The target was the TonB C-terminal domain-containing protein from Fibrisoma montanum.

Target sequence: MAKPRDDKRPATTQPQLARAVIAHVTYPKVMAEGNYAGVVVVTFRIAEDSRVSQVTVHTANRKLNDELTGQLLGKKIQVPDLHPDDVCTVRLRFRH

Starting minibinder sequence: VPNAYEYLLIFRDAKTGEPIVNALLFLPYPLSKRQVKEDVEEMAEMARDELSKAKAWVVEVRDKNTGKRYFFRWEGGRLEFIKEVN

Predicted complex (target, then binder):
Amino acid sequence: MAKPRDDKRPATTQPQLARAVIAHVTYPKVMAEGNYAGVVVVTFRIAEDSRVSQVTVHTANRKLNDELTGQLLGKKIQVPDLHPDDVCTVRLRFRH
Amino acid sequence: VPNAYEYLLIFRDAKTGEPIVNALLFLPYPLSKRQVKEDVEEMAEMARDELSKAKAWVVEVRDKNTGKRYFFRWEGGRLEFIKEVN
Repeated sequence: MAKPRDDKRPATTQPQLARAVIAHVTYPKVMAEGNYAGVVVVTFRIAEDSRVSQVTVHTANRKLNDELTGQLLGKKIQVPDLHPDDVCTVRLRFRH
Repeated sequence: VPNAYEYLLIFRDAKTGEPIVNALLFLPYPLSKRQVKEDVEEMAEMARDELSKAKAWVVEVRDKNTGKRYFFRWEGGRLEFIKEVN
């Protein structure tokens, strides 16, 4: 069992953030079509309206990047102690 | 400027050579050999159901940025480094 997915988070806000982000993400079609499991690291900011902005998906695959950006950009994420414009980094773990 | 470092992991049954599962890592930083092993362990845990069907398996890790290939073997609950090929 690949649980928990966020066992390296040192602060309470980081585990809540990783969980909130994962809730908006579905398995990318590019990876599912090739039967790939894996990890994609993303960085982003949470704006003052609690919505995801400035998403960077750390791959060289434009289609994969566009897919994950579309899943996250503009999504509302509310976690305690998150400051606007802090850069957030999350490992998106995709199994199966 | 975003960084993109890609690794392809190919898991095969050690006895038959048949593919079991493939995994991809898309990271903003390159991995050392130690970090490659750590991410192999994480991927193996994520794919445990598939990998548990094999008594032993081998993983080839292809660093798409450098062309390096790392080989690890798992058997009896232990993951051992085998070789690095450029």

Every structure and effect described here came from computer prediction, and none was measured.

## Design 1: Ala23Leu and Pro28Gln

Substituting Ala23Leu and Pro28Gln in the starting binder had a strongly negative predicted effect. Ala23, in the binder's second strand, had rested against target Ala37, and Pro28, in the following loop, against target Val41 and His58. The variant could not be placed reliably on the target, and either substitution might have been responsible. The starting binder remained the template, the best design so far.

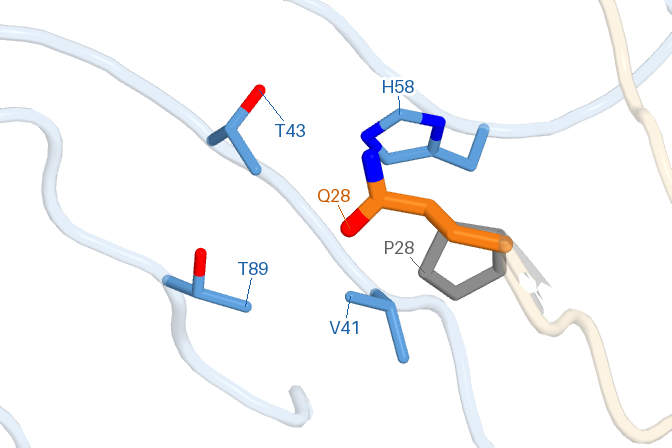
Pro28Gln overlaid on the earlier pose, with the old side chain gray, the new one orange, and target Val41, Thr43, His58 and Thr89 blue. Only one of the repeated predictions is pictured each time, with dashes for its possible hydrogen bonds; only those that persist from model to model count as bonds in the text.

## Design 2: Phe26Gly

The predicted effect of Phe26Gly, in the second strand, was positive. Phenylalanine had lain against target Val40, Thr59 and Leu64. Glycine gave up these contacts but kept the backbone hydrogen bonds to target Val39 and Val41. Binder Leu24 lost target Tyr36, while Ala4 reached target His58, Glu6 hydrogen-bonded to the backbone of target Ala60, and Leu27 formed a backbone bond with His58. Removing the ring probably let the binder settle closer to this target loop. This design became the template.

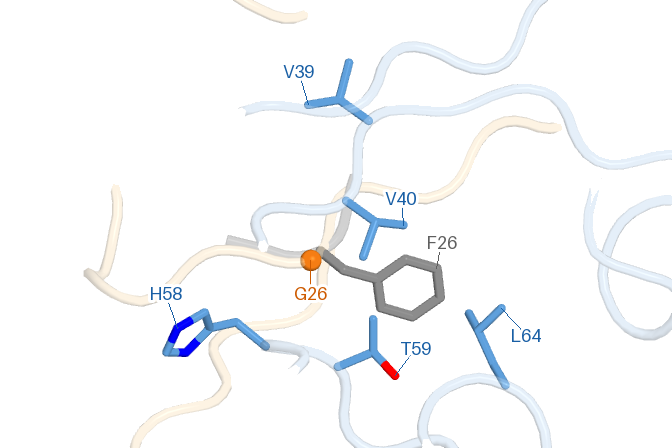
Phe26Gly beside target Val39, Val40, His58, Thr59 and Leu64.

## Design 3: Leu25Trp and Met46Trp

Together, Leu25Trp in the second strand and Met46Trp in the first helix had a negative predicted effect. Both tryptophans reached target Gly38 and kept their predecessors' nonpolar contacts, with Val39 for position 25 and with Val39, Arg93 and Arg95 for position 46. However, binder Asp39 lost its salt bridge to target Arg91, Glu42 no longer lay along Arg93, and Met43 left Gly38. The paired rings may have crowded the helix. The template was kept.

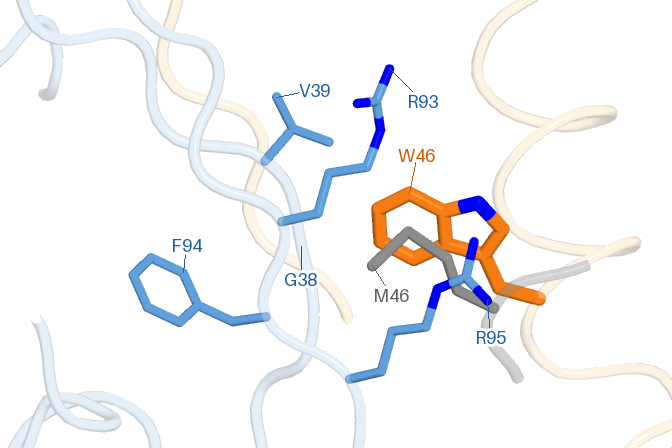
Met46Trp with target Gly38, Val39, Arg93, Phe94 and Arg95.

## Design 4: Glu42Tyr

Glu42Tyr, in the first helix, was strongly negative in its predicted effect. The glutamate had formed salt bridges with target Arg91 and Arg93, which a neutral tyrosine cannot reproduce. No dependable binding arrangement emerged, suggesting that this basic patch needed its acidic partner. The substitution was dropped.

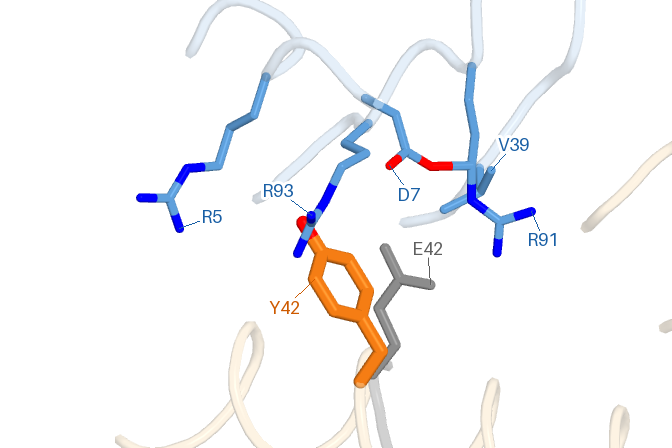
Glu42Tyr overlaid on the earlier pose, near target Arg5, Asp7, Val39, Arg91 and Arg93.

## Design 5: Gly26Tyr

For Gly26Tyr, the prediction was a large negative effect. Tyrosine kept the strand's backbone bonds and touched target Val40, Thr59 and Leu64, as phenylalanine had, and binder Leu24 regained target Tyr36. Yet the links from binder Ala4 and Leu27 to target His58, and from Glu6 to Ala60, disappeared. This reversal supported the idea that a ring here held the binder away from the loop. The template retained glycine.

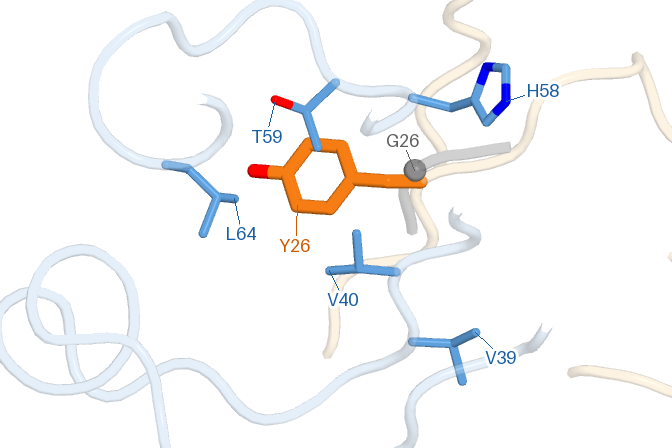
Gly26Tyr beside target Val39, Val40, His58, Thr59 and Leu64.

## Design 6: Leu27Phe

A strongly negative predicted effect followed Leu27Phe, at the end of the second strand. Leucine's backbone had bonded to target His58, whereas phenylalanine only grazed target Arg91. The binder shifted, separating its Leu8 from target Tyr36 and its Glu42 from close contact with Arg93. The larger ring apparently did not fit the earlier arrangement, and the template stood.

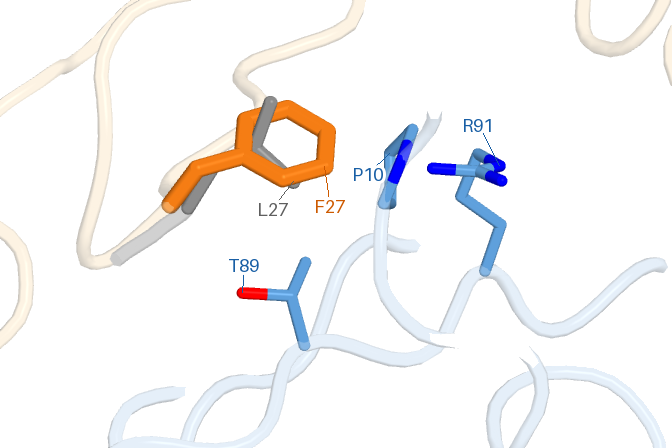
Leu27Phe with the old binder overlaid on the new pose, near target Pro10, Thr89 and Arg91.

## Design 7: Leu8Lys and Gly26Met

The combination of Leu8Lys and Gly26Met gave a negative predicted effect. Leu8, in the first strand, had leaned on target Tyr36, but the charged lysine found no lasting partner. Methionine added contacts with target Met31, Val40, Thr59 and Leu64, yet binder Ala4 and Leu27 again lost target His58, and Asn22 lost its backbone bond to Ala37. This resembled the behavior of the aromatic residues at position 26, although the lysine may also have contributed. Neither substitution was kept.

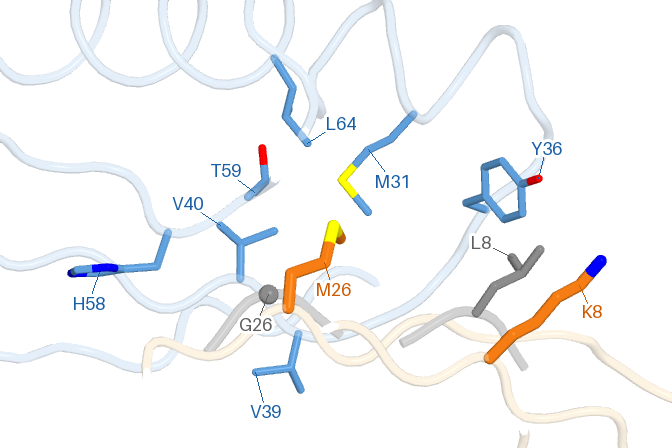
Gly26Met and Leu8Lys with target Met31, Tyr36, Val39, Val40, His58, Thr59 and Leu64.

## Design 8: Glu6Phe

Glu6Phe, in the first strand, produced a strongly negative predicted effect. Glutamate had hydrogen-bonded to the backbone of target Ala60, which a phenyl ring cannot do, and the variant had no trustworthy position on the target. The polar contact may have helped to secure this edge of the interface. The template was unchanged.

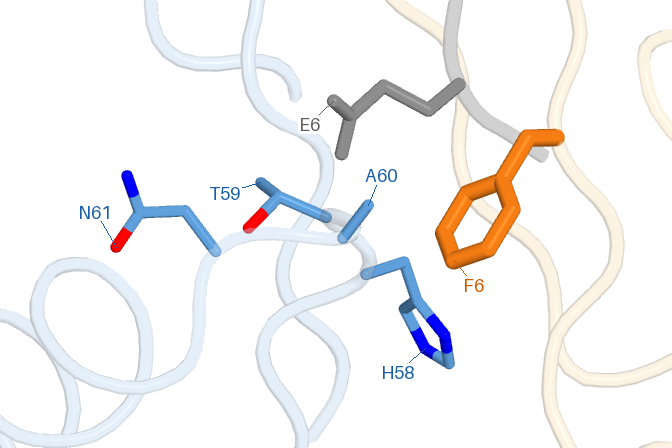
Glu6Phe near target His58, Thr59, Ala60 and Asn61.

## Design 9: Tyr5Met

With Tyr5Met, also in the first strand, the predicted effect was negative. Both side chains merely brushed target His58, and the only contact lost was that of binder Glu42 lying along target Arg93. The contacts did not clearly explain the result. Tyrosine was retained.

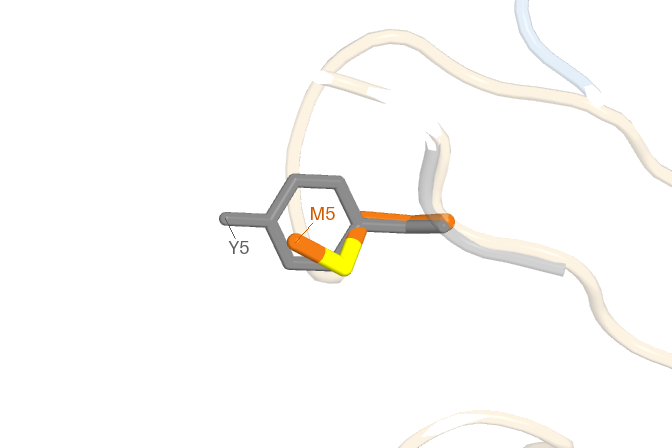
Tyr5Met, with no target residue close enough to be drawn.

## Design 10: Asp39Asn and Ala47Glu

Asp39Asn and Ala47Glu, both in the first helix, had a positive predicted effect. Asparagine replaced the salt bridge to target Arg91 with a hydrogen bond. Ala47 had made no stable contact, whereas glutamate reached target Ala37, Arg95 and His96, hydrogen-bonding to the histidine's side chain and backbone. Binder Leu24 gained target Met31 and Tyr36, while Met43 lost Val39. A long acidic side chain plausibly suited the target's basic final residues, but neither substitution was tested alone. Both were carried into the new template.

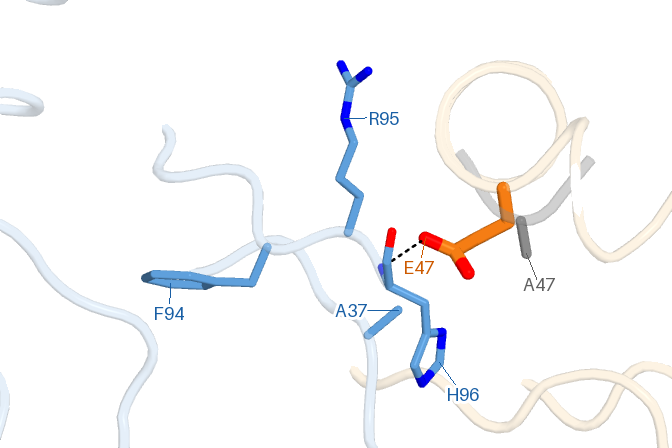
Ala47Glu with target Ala37, Phe94, Arg95 and His96.

## Design 11: Ala23Val

The predicted effect of Ala23Val was neutral. Valine touched target Ala37, as alanine had. Binder Leu24 lost target Met31 and Tyr36, Met43 moved from Gly38 to Val39, and Met46 gained Gly38 and a hydrogen bond involving backbone with Arg95. Gains and losses appeared to balance, and the template kept alanine.

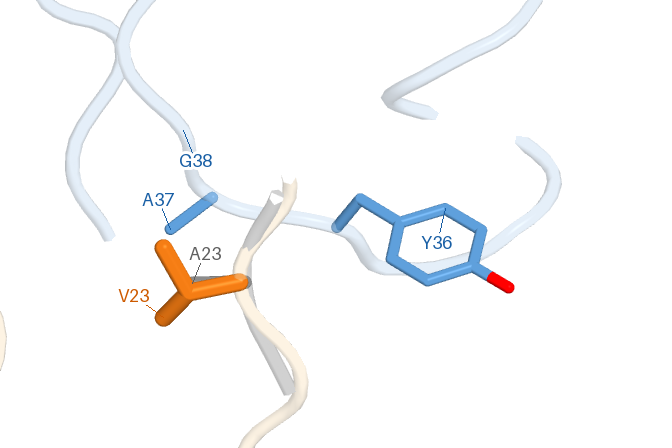
Ala23Val beside target Tyr36, Ala37 and Gly38.

## Design 12: Ala23Glu and Met46Tyr

Pairing Ala23Glu with Met46Tyr led to a negative predicted effect. Glu23 kept target Ala37 and added a hydrogen bond to the backbone of Gly38, while Tyr46 kept Arg93 and exchanged Val39 for Arg95. Binder Glu47 lost its close contacts with target Ala37 and Arg95, and Leu24 lost Met31. These losses may have outweighed the new contacts, though the responsible substitution could not be identified. The pair was discarded.

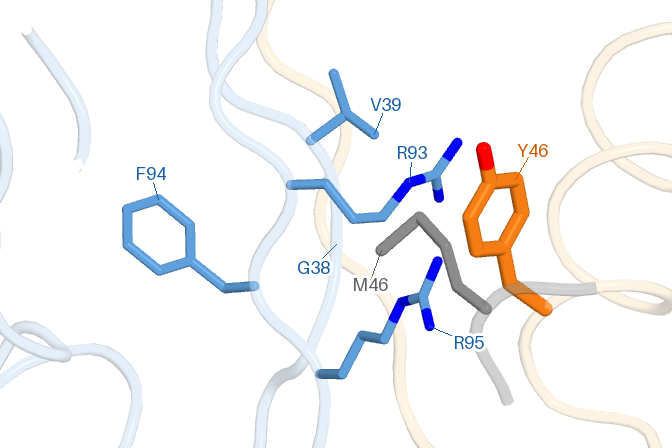
Met46Tyr with target Gly38, Val39, Arg93, Phe94 and Arg95.

## Design 13: Leu25Tyr and Met46Trp

Leu25Tyr with Met46Trp had essentially no predicted effect. Tyr25 stayed against target Val39, and Trp46 left Val39 to lie along Arg93 and Arg95, with a backbone hydrogen bond to the latter. Binder Leu24 lost target Met31 and Tyr36, and Glu47 lost Ala37. Tryptophan at position 46 could thus be accommodated, although both its partner substitution and the template differed from design 3. Neither substitution was adopted.

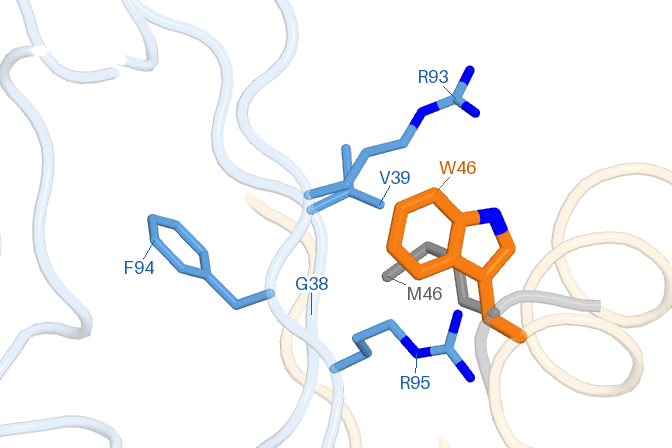
Met46Trp near target Gly38, Val39, Arg93, Phe94 and Arg95.

## Design 14: Asn22Leu and Ala23Trp

The predicted effect of the adjacent substitutions Asn22Leu and Ala23Trp was strongly negative. Asn22 had touched target Tyr36 and paired its backbone with Ala37, against which binder Ala23 also sat. No reliable complex was obtained. Tryptophan may have been too large for this end of the strand pairing, but the loss of asparagine could also have mattered. The template was retained.

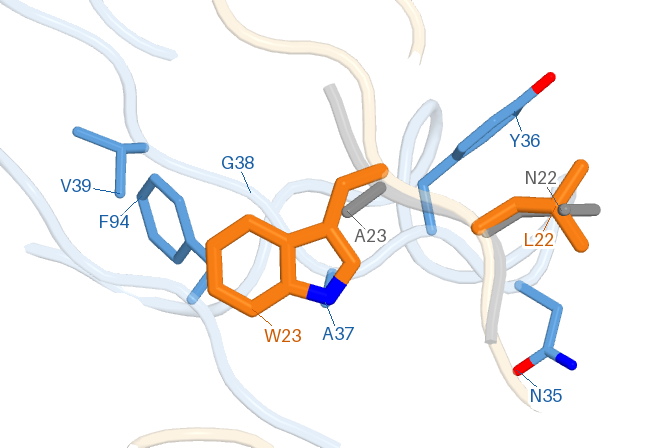
Asn22Leu and Ala23Trp overlaid on the earlier pose, near target Asn35, Tyr36, Ala37, Gly38, Val39 and Phe94.

## Design 15: Glu6Gly and Leu24Lys

Glu6Gly combined with Leu24Lys had a large negative predicted effect. Glu6 had bonded to the backbone of target Ala60, while Leu24 had nestled against target Met31 and Tyr36 and paired its backbone with Ala37 and Val39. The variant's placement was uncertain. Either removing the polar anchor or putting a charge on a nonpolar patch could have caused this, and both substitutions were dropped.

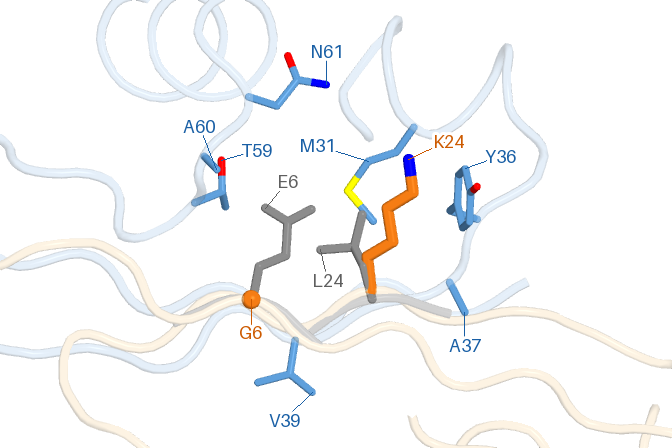
Leu24Lys and Glu6Gly overlaid on the earlier pose, near target Met31, Tyr36, Ala37, Val39, Thr59, Ala60 and Asn61.

## Design 16: Leu24Ile and Met46Ile

For Leu24Ile and Met46Ile, the predicted effect was negligible. Ile24 preserved leucine's backbone bonds and its contacts with target Met31 and Tyr36. Ile46 kept target Arg93 and traded Val39 for Arg95, while binder Met43 picked up Val39. Similar nonpolar side chains seemed interchangeable here, and the template stayed as it was.

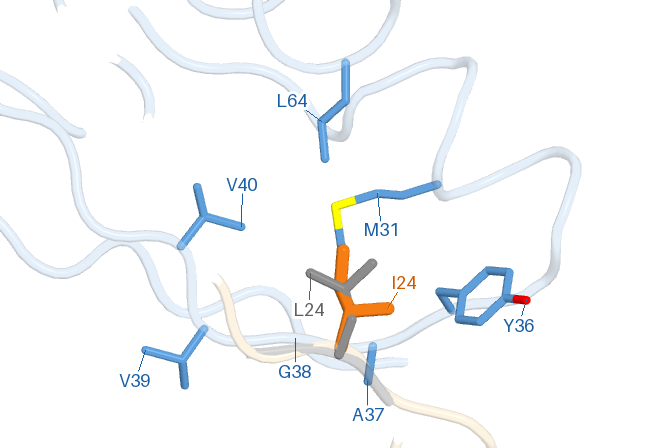
Leu24Ile with target Met31, Tyr36, Ala37, Gly38, Val39, Val40 and Leu64.

## Requirements of the target

Design 10 was the best overall. It carried Phe26Gly, Asp39Asn and Ala47Glu, had a confidently modelled interface, and was predicted to be far better than the starting binder.

Final sequence: VPNAYEYLLIFRDAKTGEPIVNALLGLPYPLSKRQVKENVEEMAEMERDELSKAKAWVVEVRDKNTGKRYFFRWEGGRLEFIKEVN

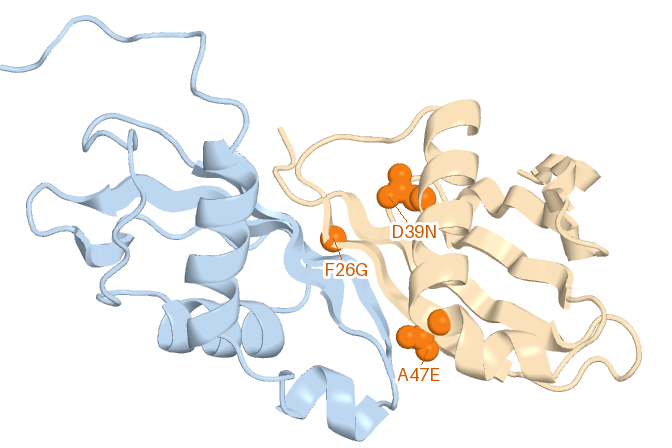
The final complex, with the target pale blue, the binder pale orange, and side chains that differ from the start as orange spheres.

The predictions favored a binder strand that paired through its backbone with target Ala37, Val39 and Val41. Glycine was preferred at binder position 26, apparently because it let Leu27 and Glu6 hydrogen-bond to the backbone of target His58 and Ala60. Position 23 suited alanine or valine, and position 24 suited leucine or isoleucine against target Met31 and Tyr36, with binder Leu8 and Asn22 also touching that tyrosine.

Along the binder helix, the predictions favored Glu42 facing target Arg91 and Arg93 and, as a pair, Asn39 at Arg91 and Glu47 at Arg95 and His96. Position 46 accepted methionine, isoleucine or tryptophan in some combinations, without gain from changing it. The changes to avoid were bulk at position 26, phenylalanine at 27, and replacement of Tyr5, Glu6 or Glu42. Less certainly, since they were tested only in pairs, the predictions also disfavored lysine at 8 or 24 and larger residues at 23.